Designing a nanobody against an archaeal hemerythrin-like protein

The target is a hemerythrin-like domain-containing protein from Archaea: MKPRDLPIKELIEKLKEEHASLPAIIDDAVITYKTGNLSGAFPVIAEVRETLSQHIIDEESVLLKLLIEKIGKEASEPYIKILQEHTKIMKLVEQSVESTYTGWTETEPNLNLLKETLAQHHKQEEDELFPKVLSLL

The starting nanobody, numbered sequentially along its chain, is: QVQLVESGGGLVQAGDSLRLSCAASGRTVSFGTMGWFRQAPGKERERVASINESGSYTDYADSVKGRFTISRDNAKRTLYLQMNTLKPEDTAVYYCAALDPDWDVYWGQGTQVTVSS

Predicted starting complex, target first:
């Protein structure tokens, strides 16, 4: 999977849009399942994984690269730390997808933890990472 | 208790437009994500459109993209679905649904939309 080829300012706007859409996509899966449409909920959960995978690649391959080029590795450490949370997030995503094969009882708690984790993580990116990147353009 | 009540359904011809409304009544509950679902006879219920609390995110089933528009008015506690260029395959009972912060789902009773060719 390759980073999206967008100007960095436009890329950041797209990433912010995805911060709003990801929790809504998770809610869509929950509503769809609770309406009794199990077969409809699984593709929605897969959309969460696909969206997050692309989102993370963009942040790590484009935004972090720019930071290190502009301010060096040591000054970038607070932002590297934020992005290191991606390992935990992707593990939660994979657990959420995997649990669809074992049933919704395990899937719902995994999605809840993922949504809470994303909310805190995305707030840090919007408060700290994105403004710093924009200031270096 | 909280109730969601759909309205605006009916019998129309292909190409016509309809606007569905879903009004919340009773005890005030903070709704996050809301959505429209539909079920035709003999088919699974399917998601038609969804909208987050602020209205900043919307999503649509491929079959309705470009024809339907979801919106909400949080002050009136009302969800809308504008349905343009209706087709016979849009014939279904349309339901609205809402999630509260605990992921409890609230449902309407449904409103019938019938599109004749």

All structures and binding effects here are computed, not measured.

In the binder's CDR2, Y57 rests against the target's S21, A24 and I25, while D59 lies near the target's like-charged D28 and E47. Is the Y57→G/D59→T variant a poorer binder than the starting design?

No, it is predicted to be about equivalent, and it is not kept. G57 only grazes the target's A20 and S21, but T59 takes up contact with A24 and I25, and the binder's R47 gains a salt bridge to E47. Relief of charge repulsion may offset the lost ring.

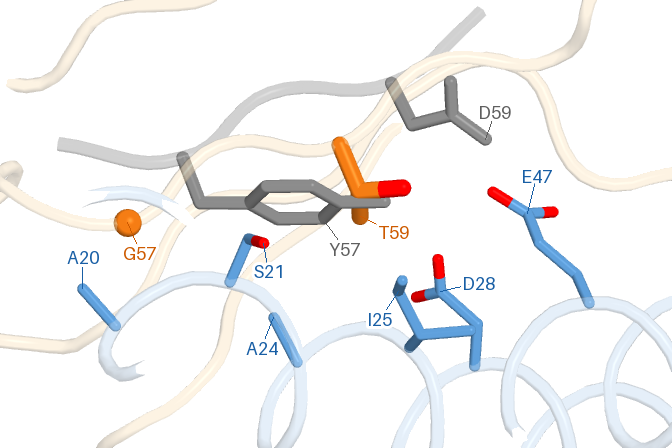
Y57→G/D59→T near the target's A24, I25, D28 and E47, with old side chains gray, new ones orange and target residues blue. Only one of the repeated predictions is pictured each time, with dashes for its possible hydrogen bonds; the description keeps to bonds found in a majority of the models.

The binder's S50 hydrogen-bonds to the target's D28, and S56 just brushes A20. How would you characterise the impact of S50→R/S56→N on the bound state?

The modelled bound state is destabilised. R50 forms salt bridges with the target's D28 and E47, and N56 remains peripheral. However, the binder's F37 loses the target's T32 and T35, and Y57 loses I25. The long arginine may disturb the surrounding fit, though its effect is not isolated.

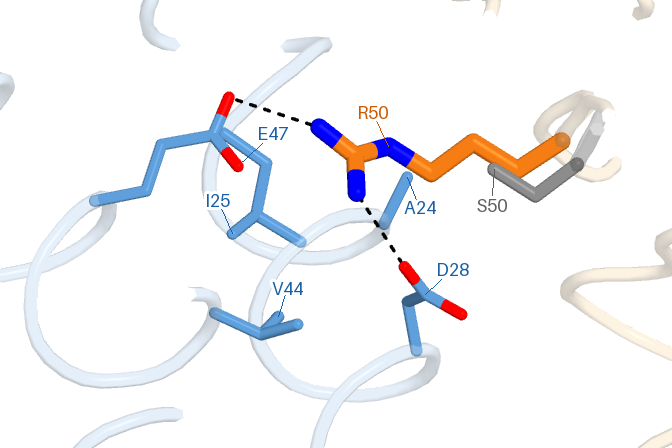
S50→R beside the target's I25, D28 and E47.

W103, in the binder's CDR3, lies against the target's I26, V30, E108, L111 and N112. It hydrogen-bonds to D27 and makes a backbone hydrogen bond with K34. What does W103→A do to affinity?

It sharply lowers predicted affinity, and no reliable bound arrangement emerges. A methyl group probably cannot replace a ring system that both fills this site and donates a hydrogen bond.

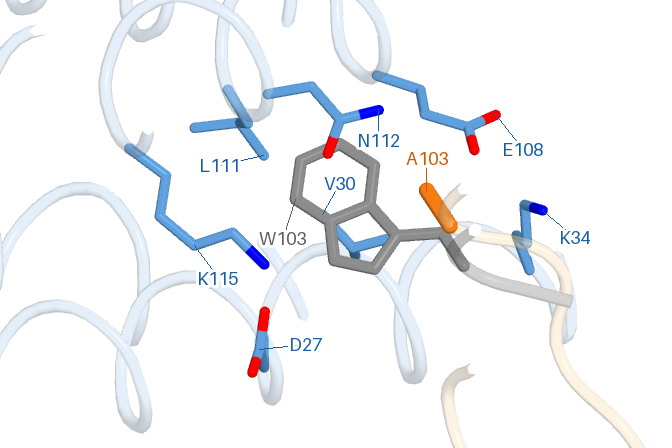
W103→A among the target's D27, V30, E108, L111 and N112.

At that same tryptophan site between the target's helices, does W103→M improve complementarity?

No, predicted binding worsens. M103 retains the target's V30, E108 and N112 and the backbone bond to K34, but loses I26, L111 and the bond to D27. Methionine seems to supply only part of the bulk needed, and it has no side-chain donor.

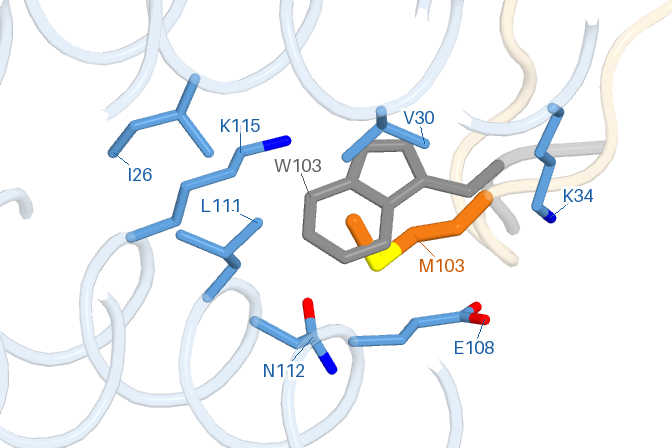
W103→M with the target's I26, V30, E108, L111 and N112.

The binder's N52, in CDR2, sits against the target's A24. Relative to the running best, is the N52→L variant a tighter or a looser binder?

Much looser, by prediction, with no dependable placement on the target. Leucine might seem a natural partner for alanine, and the contacts do not explain the loss. Asparagine's shape or polarity may support the loop.

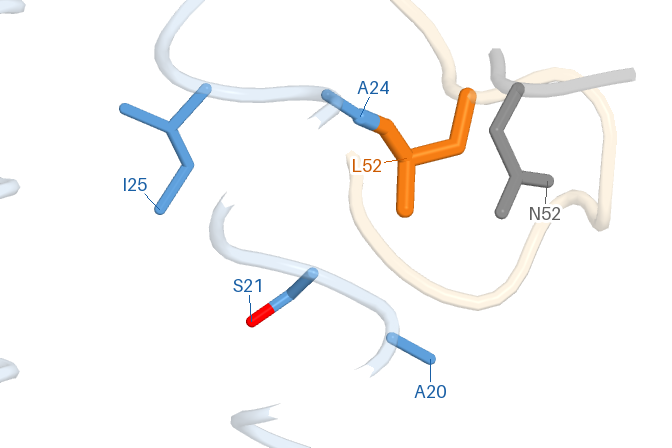
N52→L near the target's S21, A24 and I25.

T33, in the binder's CDR1, touches and hydrogen-bonds to the target's D27, while Y57 covers S21, A24 and I25. Is the T33→D/Y57→F variant a poorer binder than the running best?

Yes, it is predicted to be far poorer, and its position on the target is uncertain. Aspartate would bring a negative charge up to the target's D27, a plausible cause, but the removal of the tyrosine hydroxyl is not tested separately.

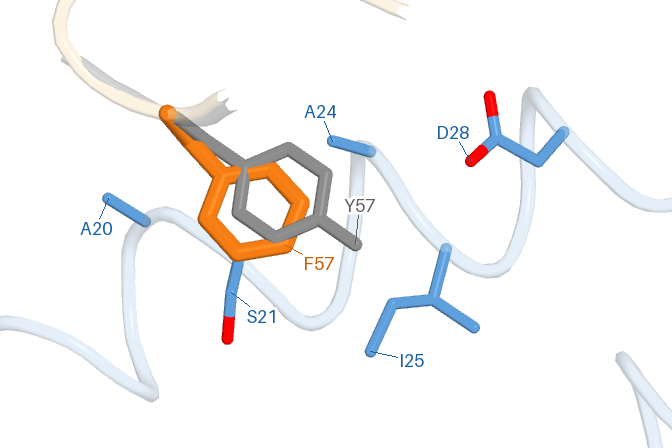
Y57→F, laid onto the earlier design's pose, near the target's S21, A24, I25 and D28.

How would you characterise the impact of T33→M, which replaces the binder's hydrogen-bonding partner for the target's D27?

The computed bound state is stabilised, and this variant becomes the running best. M33 gives up the hydrogen bond but spreads across the target's A24, D27, D28 and I31, and the binder's Y57 gains a hydrogen bond to D28. A longer, uncharged side chain apparently covers helix surface that threonine cannot reach.

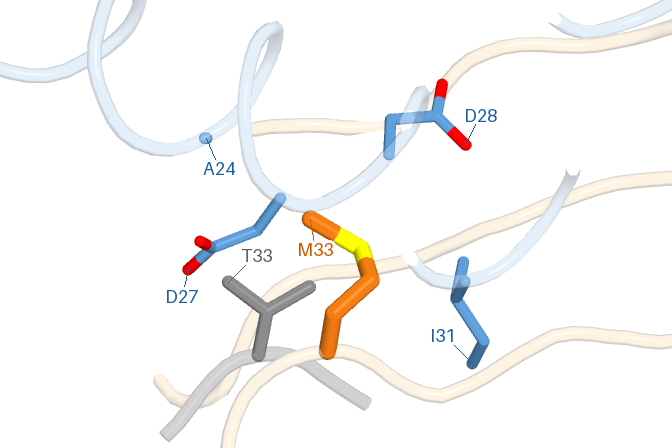
T33→M against the target's A24, D27, D28 and I31.

With M33 in place, the binder's N52 still meets the target's A24, and L99 in CDR3 contacts D27, V30 and I31. What does N52→G/L99→I do to affinity?

It greatly lowers expected affinity. G52 has no lasting contact, I99 keeps the target's D27 and I31 but misses V30, and the binder's A97 loses I31. Thinner packing is a likely reason, and either change could be responsible.

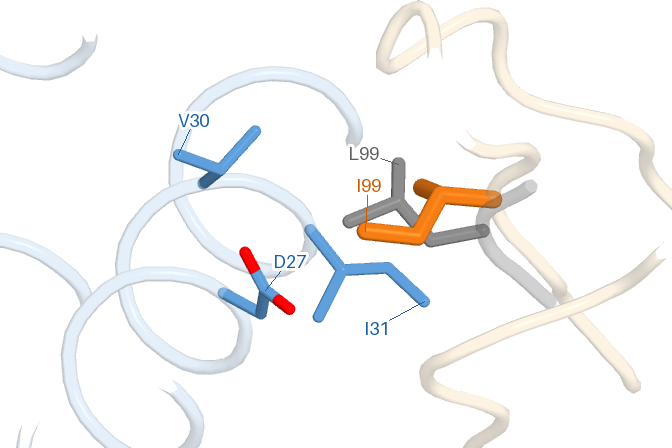
L99→I beside the target's D27, V30 and I31.

The binder's Y57 now lies along the target's A24, I25 and D28 and hydrogen-bonds to D28, while A97 touches I31. Does Y57→V/A97→H improve complementarity?

No, predicted binding worsens greatly, and no convincing complex forms. Valine cannot make the hydrogen bond, and histidine may be too bulky next to the target's I31. Their shares of the loss are unknown.

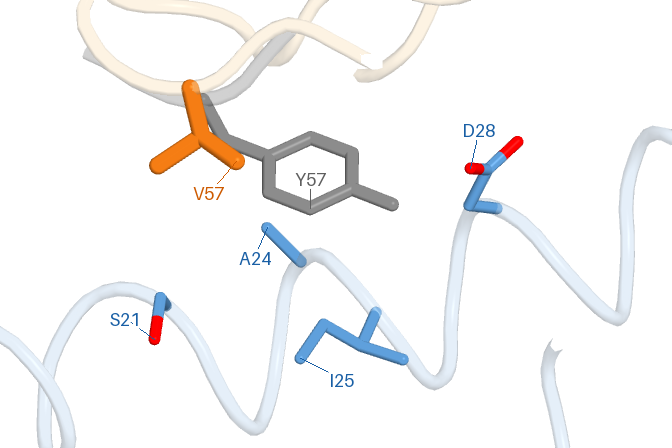
Y57→V, laid onto the earlier design's pose, near the target's A24, I25 and D28.

The binder's L99 spans the target's D27, V30 and I31. Is the L99→Q variant a tighter or a looser binder than the running best?

It is predicted to be far looser, without a trustworthy docked position. A polar amide is probably a poor match for the hydrophobic patch formed by V30 and I31.

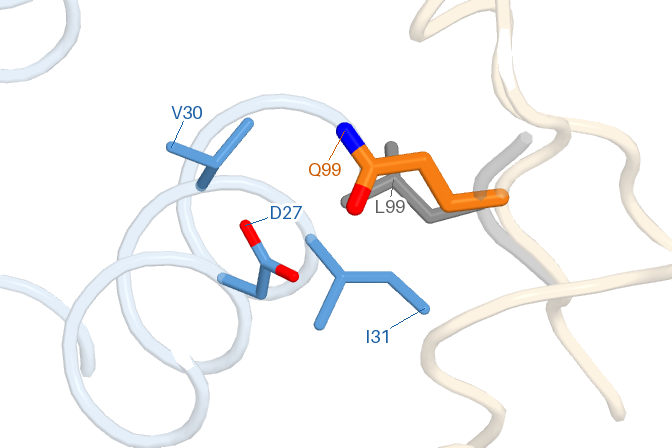
L99→Q, laid onto the earlier design's pose, by the target's D27, V30 and I31.

The binder's M33 covers the target's A24, D27, D28 and I31, and nearby G35 has only a glancing contact with I31. Is the M33→E/G35→K variant a poorer binder than the running best?

Yes, far poorer in the prediction, which settles on no clear binding mode. Glutamate would face the target's aspartates, and lysine would add bulk and charge near I31. Either could be damaging.

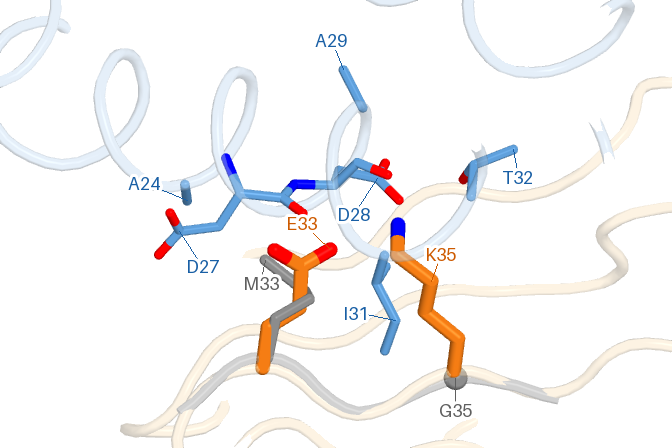
M33→E/G35→K, laid onto the earlier design's pose, near the target's A24, D27, D28 and I31.

The binder's Y57 hydrogen-bonds to the target's D28 beside A24 and I25, and L99 meets D27, V30 and I31. How would you characterise the impact of Y57→I/L99→I on the bound state?

The modelled bound state is strongly destabilised and cannot be placed with confidence. Both variants containing I99 fare badly, hinting that isoleucine's branching fits less well than leucine's, but each carries another change.

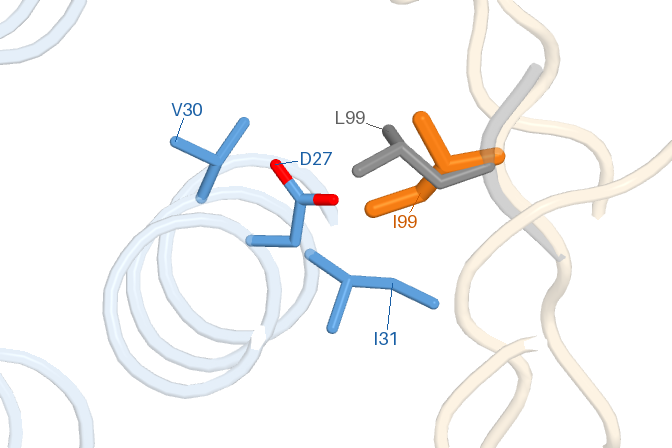
L99→I, laid onto the earlier design's pose, beside the target's D27, V30 and I31.

Neither S30 nor G32, in the binder's CDR1, makes a sustained contact with the target. What does S30→I/G32→S do to affinity?

It raises predicted affinity, and both changes are carried into the running best. S32 hydrogen-bonds to the target's D27, while I30 stays off the target. The new bond is a plausible contributor, but an effect of either change on loop shape cannot be excluded.

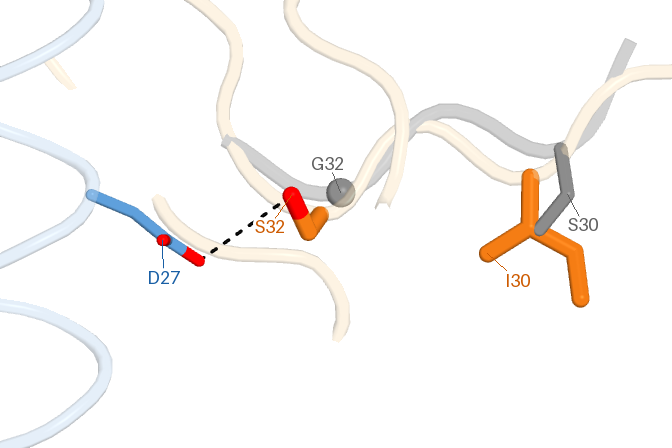
S30→I/G32→S with the target's D27.

The binder's M33 still rests on the target's A24, D27, D28 and I31, and Y57 on A24, I25 and D28. Does M33→E/Y57→R improve complementarity?

No, computed binding is much worse, with no well-defined complex. Arginine could in principle pair with the target's D28, but it does not rescue this variant. Every variant with an acid at binder position 33 fares badly, which suggests repulsion, although none isolates it.

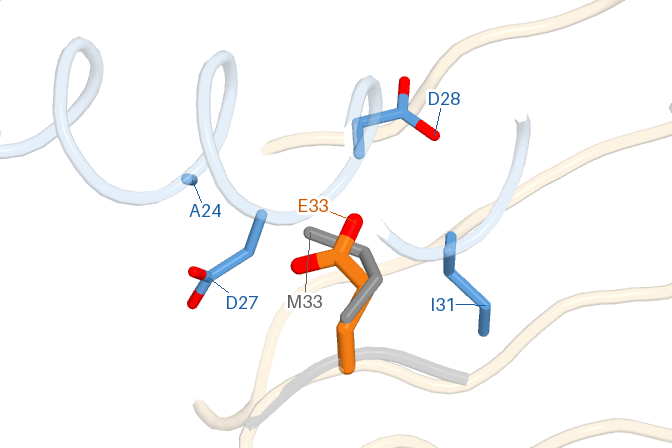
M33→E, laid onto the earlier design's pose, facing the target's A24, D27, D28 and I31.

Alongside M33 on the target's A24, D27, D28 and I31, the binder's D59 remains near the acidic D28 and E47. Is the M33→F/D59→Y variant a tighter or a looser binder than the running best?

Neither; predicted affinity roughly matches, so the running best stands. F33 covers the same target residues as methionine, and Y59 only skims D28. The binder's Y57 trades packing against D28 for S21. Position 33 seems able to hold an aromatic ring, at least in this pairing.

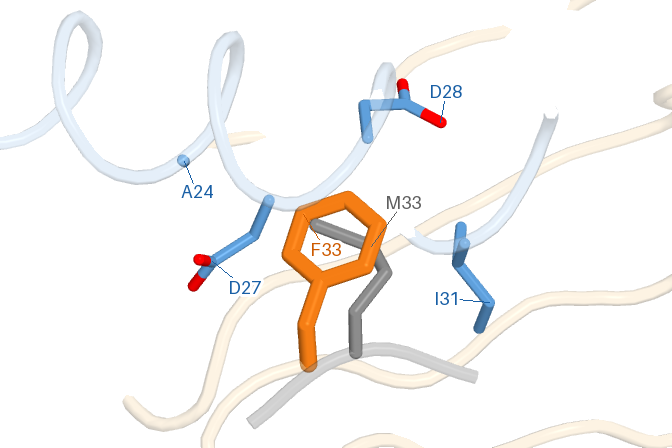
M33→F against the target's A24, D27, D28 and I31.

The binder's W103 still contacts the target's I26, V30, E108, L111 and N112, with hydrogen bonds to D27 and K34. Is the W103→L variant a poorer binder than the running best?

Yes, it is expected to be far poorer. L103 holds only the target's V30 and E108 and the backbone bond to K34. As with alanine and methionine, hydrophobicity seems insufficient without tryptophan's size and hydrogen-bond donor.

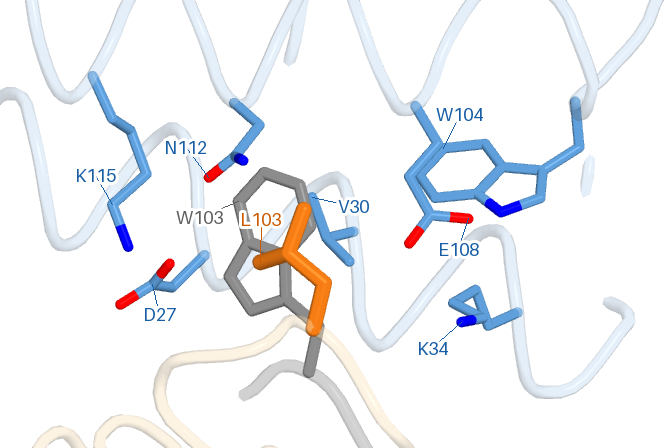
W103→L near the target's D27, V30, K34, E108 and N112.

The best design overall carries S30→I/G32→S/T33→M. It is predicted to bind far better than the start, with moderate confidence in the modelled interface.

Its sequence is: QVQLVESGGGLVQAGDSLRLSCAASGRTVIFSMMGWFRQAPGKERERVASINESGSYTDYADSVKGRFTISRDNAKRTLYLQMNTLKPEDTAVYYCAALDPDWDVYWGQGTQVTVSS

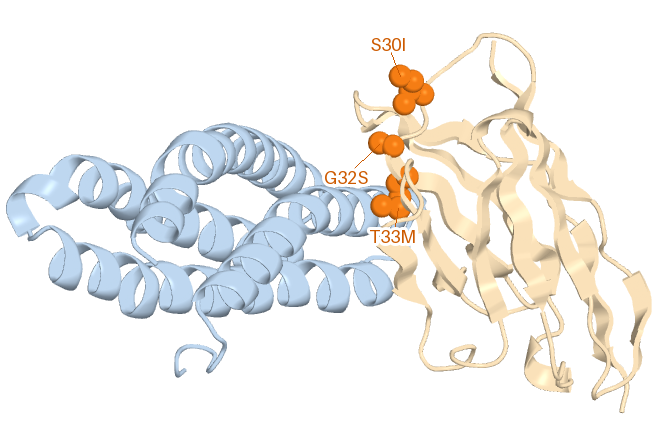
The final complex, with the target pale blue, the binder pale orange and side chains that differ from the start as orange spheres.

What does this target want from a binder?

The predictions favor close coverage of the target's helix from A24 to T35, with uncharged hydrogen-bond donors for D27 and D28. On the binder, they favor tryptophan at 103, reaching across to the target's L111 and N112, leucine at 99 against V30 and I31, and asparagine at 52. Position 33 suits a large nonpolar residue, methionine or possibly phenylalanine, and S32 together with I30 is preferred in CDR1.

In the final model, the binder's S50, Y57 and R47 engage the target's D28, while F37 covers I31, T32 and T35. Y57 and D59 can be exchanged together for glycine and threonine with little predicted effect, at least in the starting design.

The predictions disfavor smaller residues at binder position 103, glutamine at 99 and leucine at 52. Less certainly, because those changes come in pairs, they argue against acids at 33, isoleucine at 99, and bulky residues at 35, 50 or 97.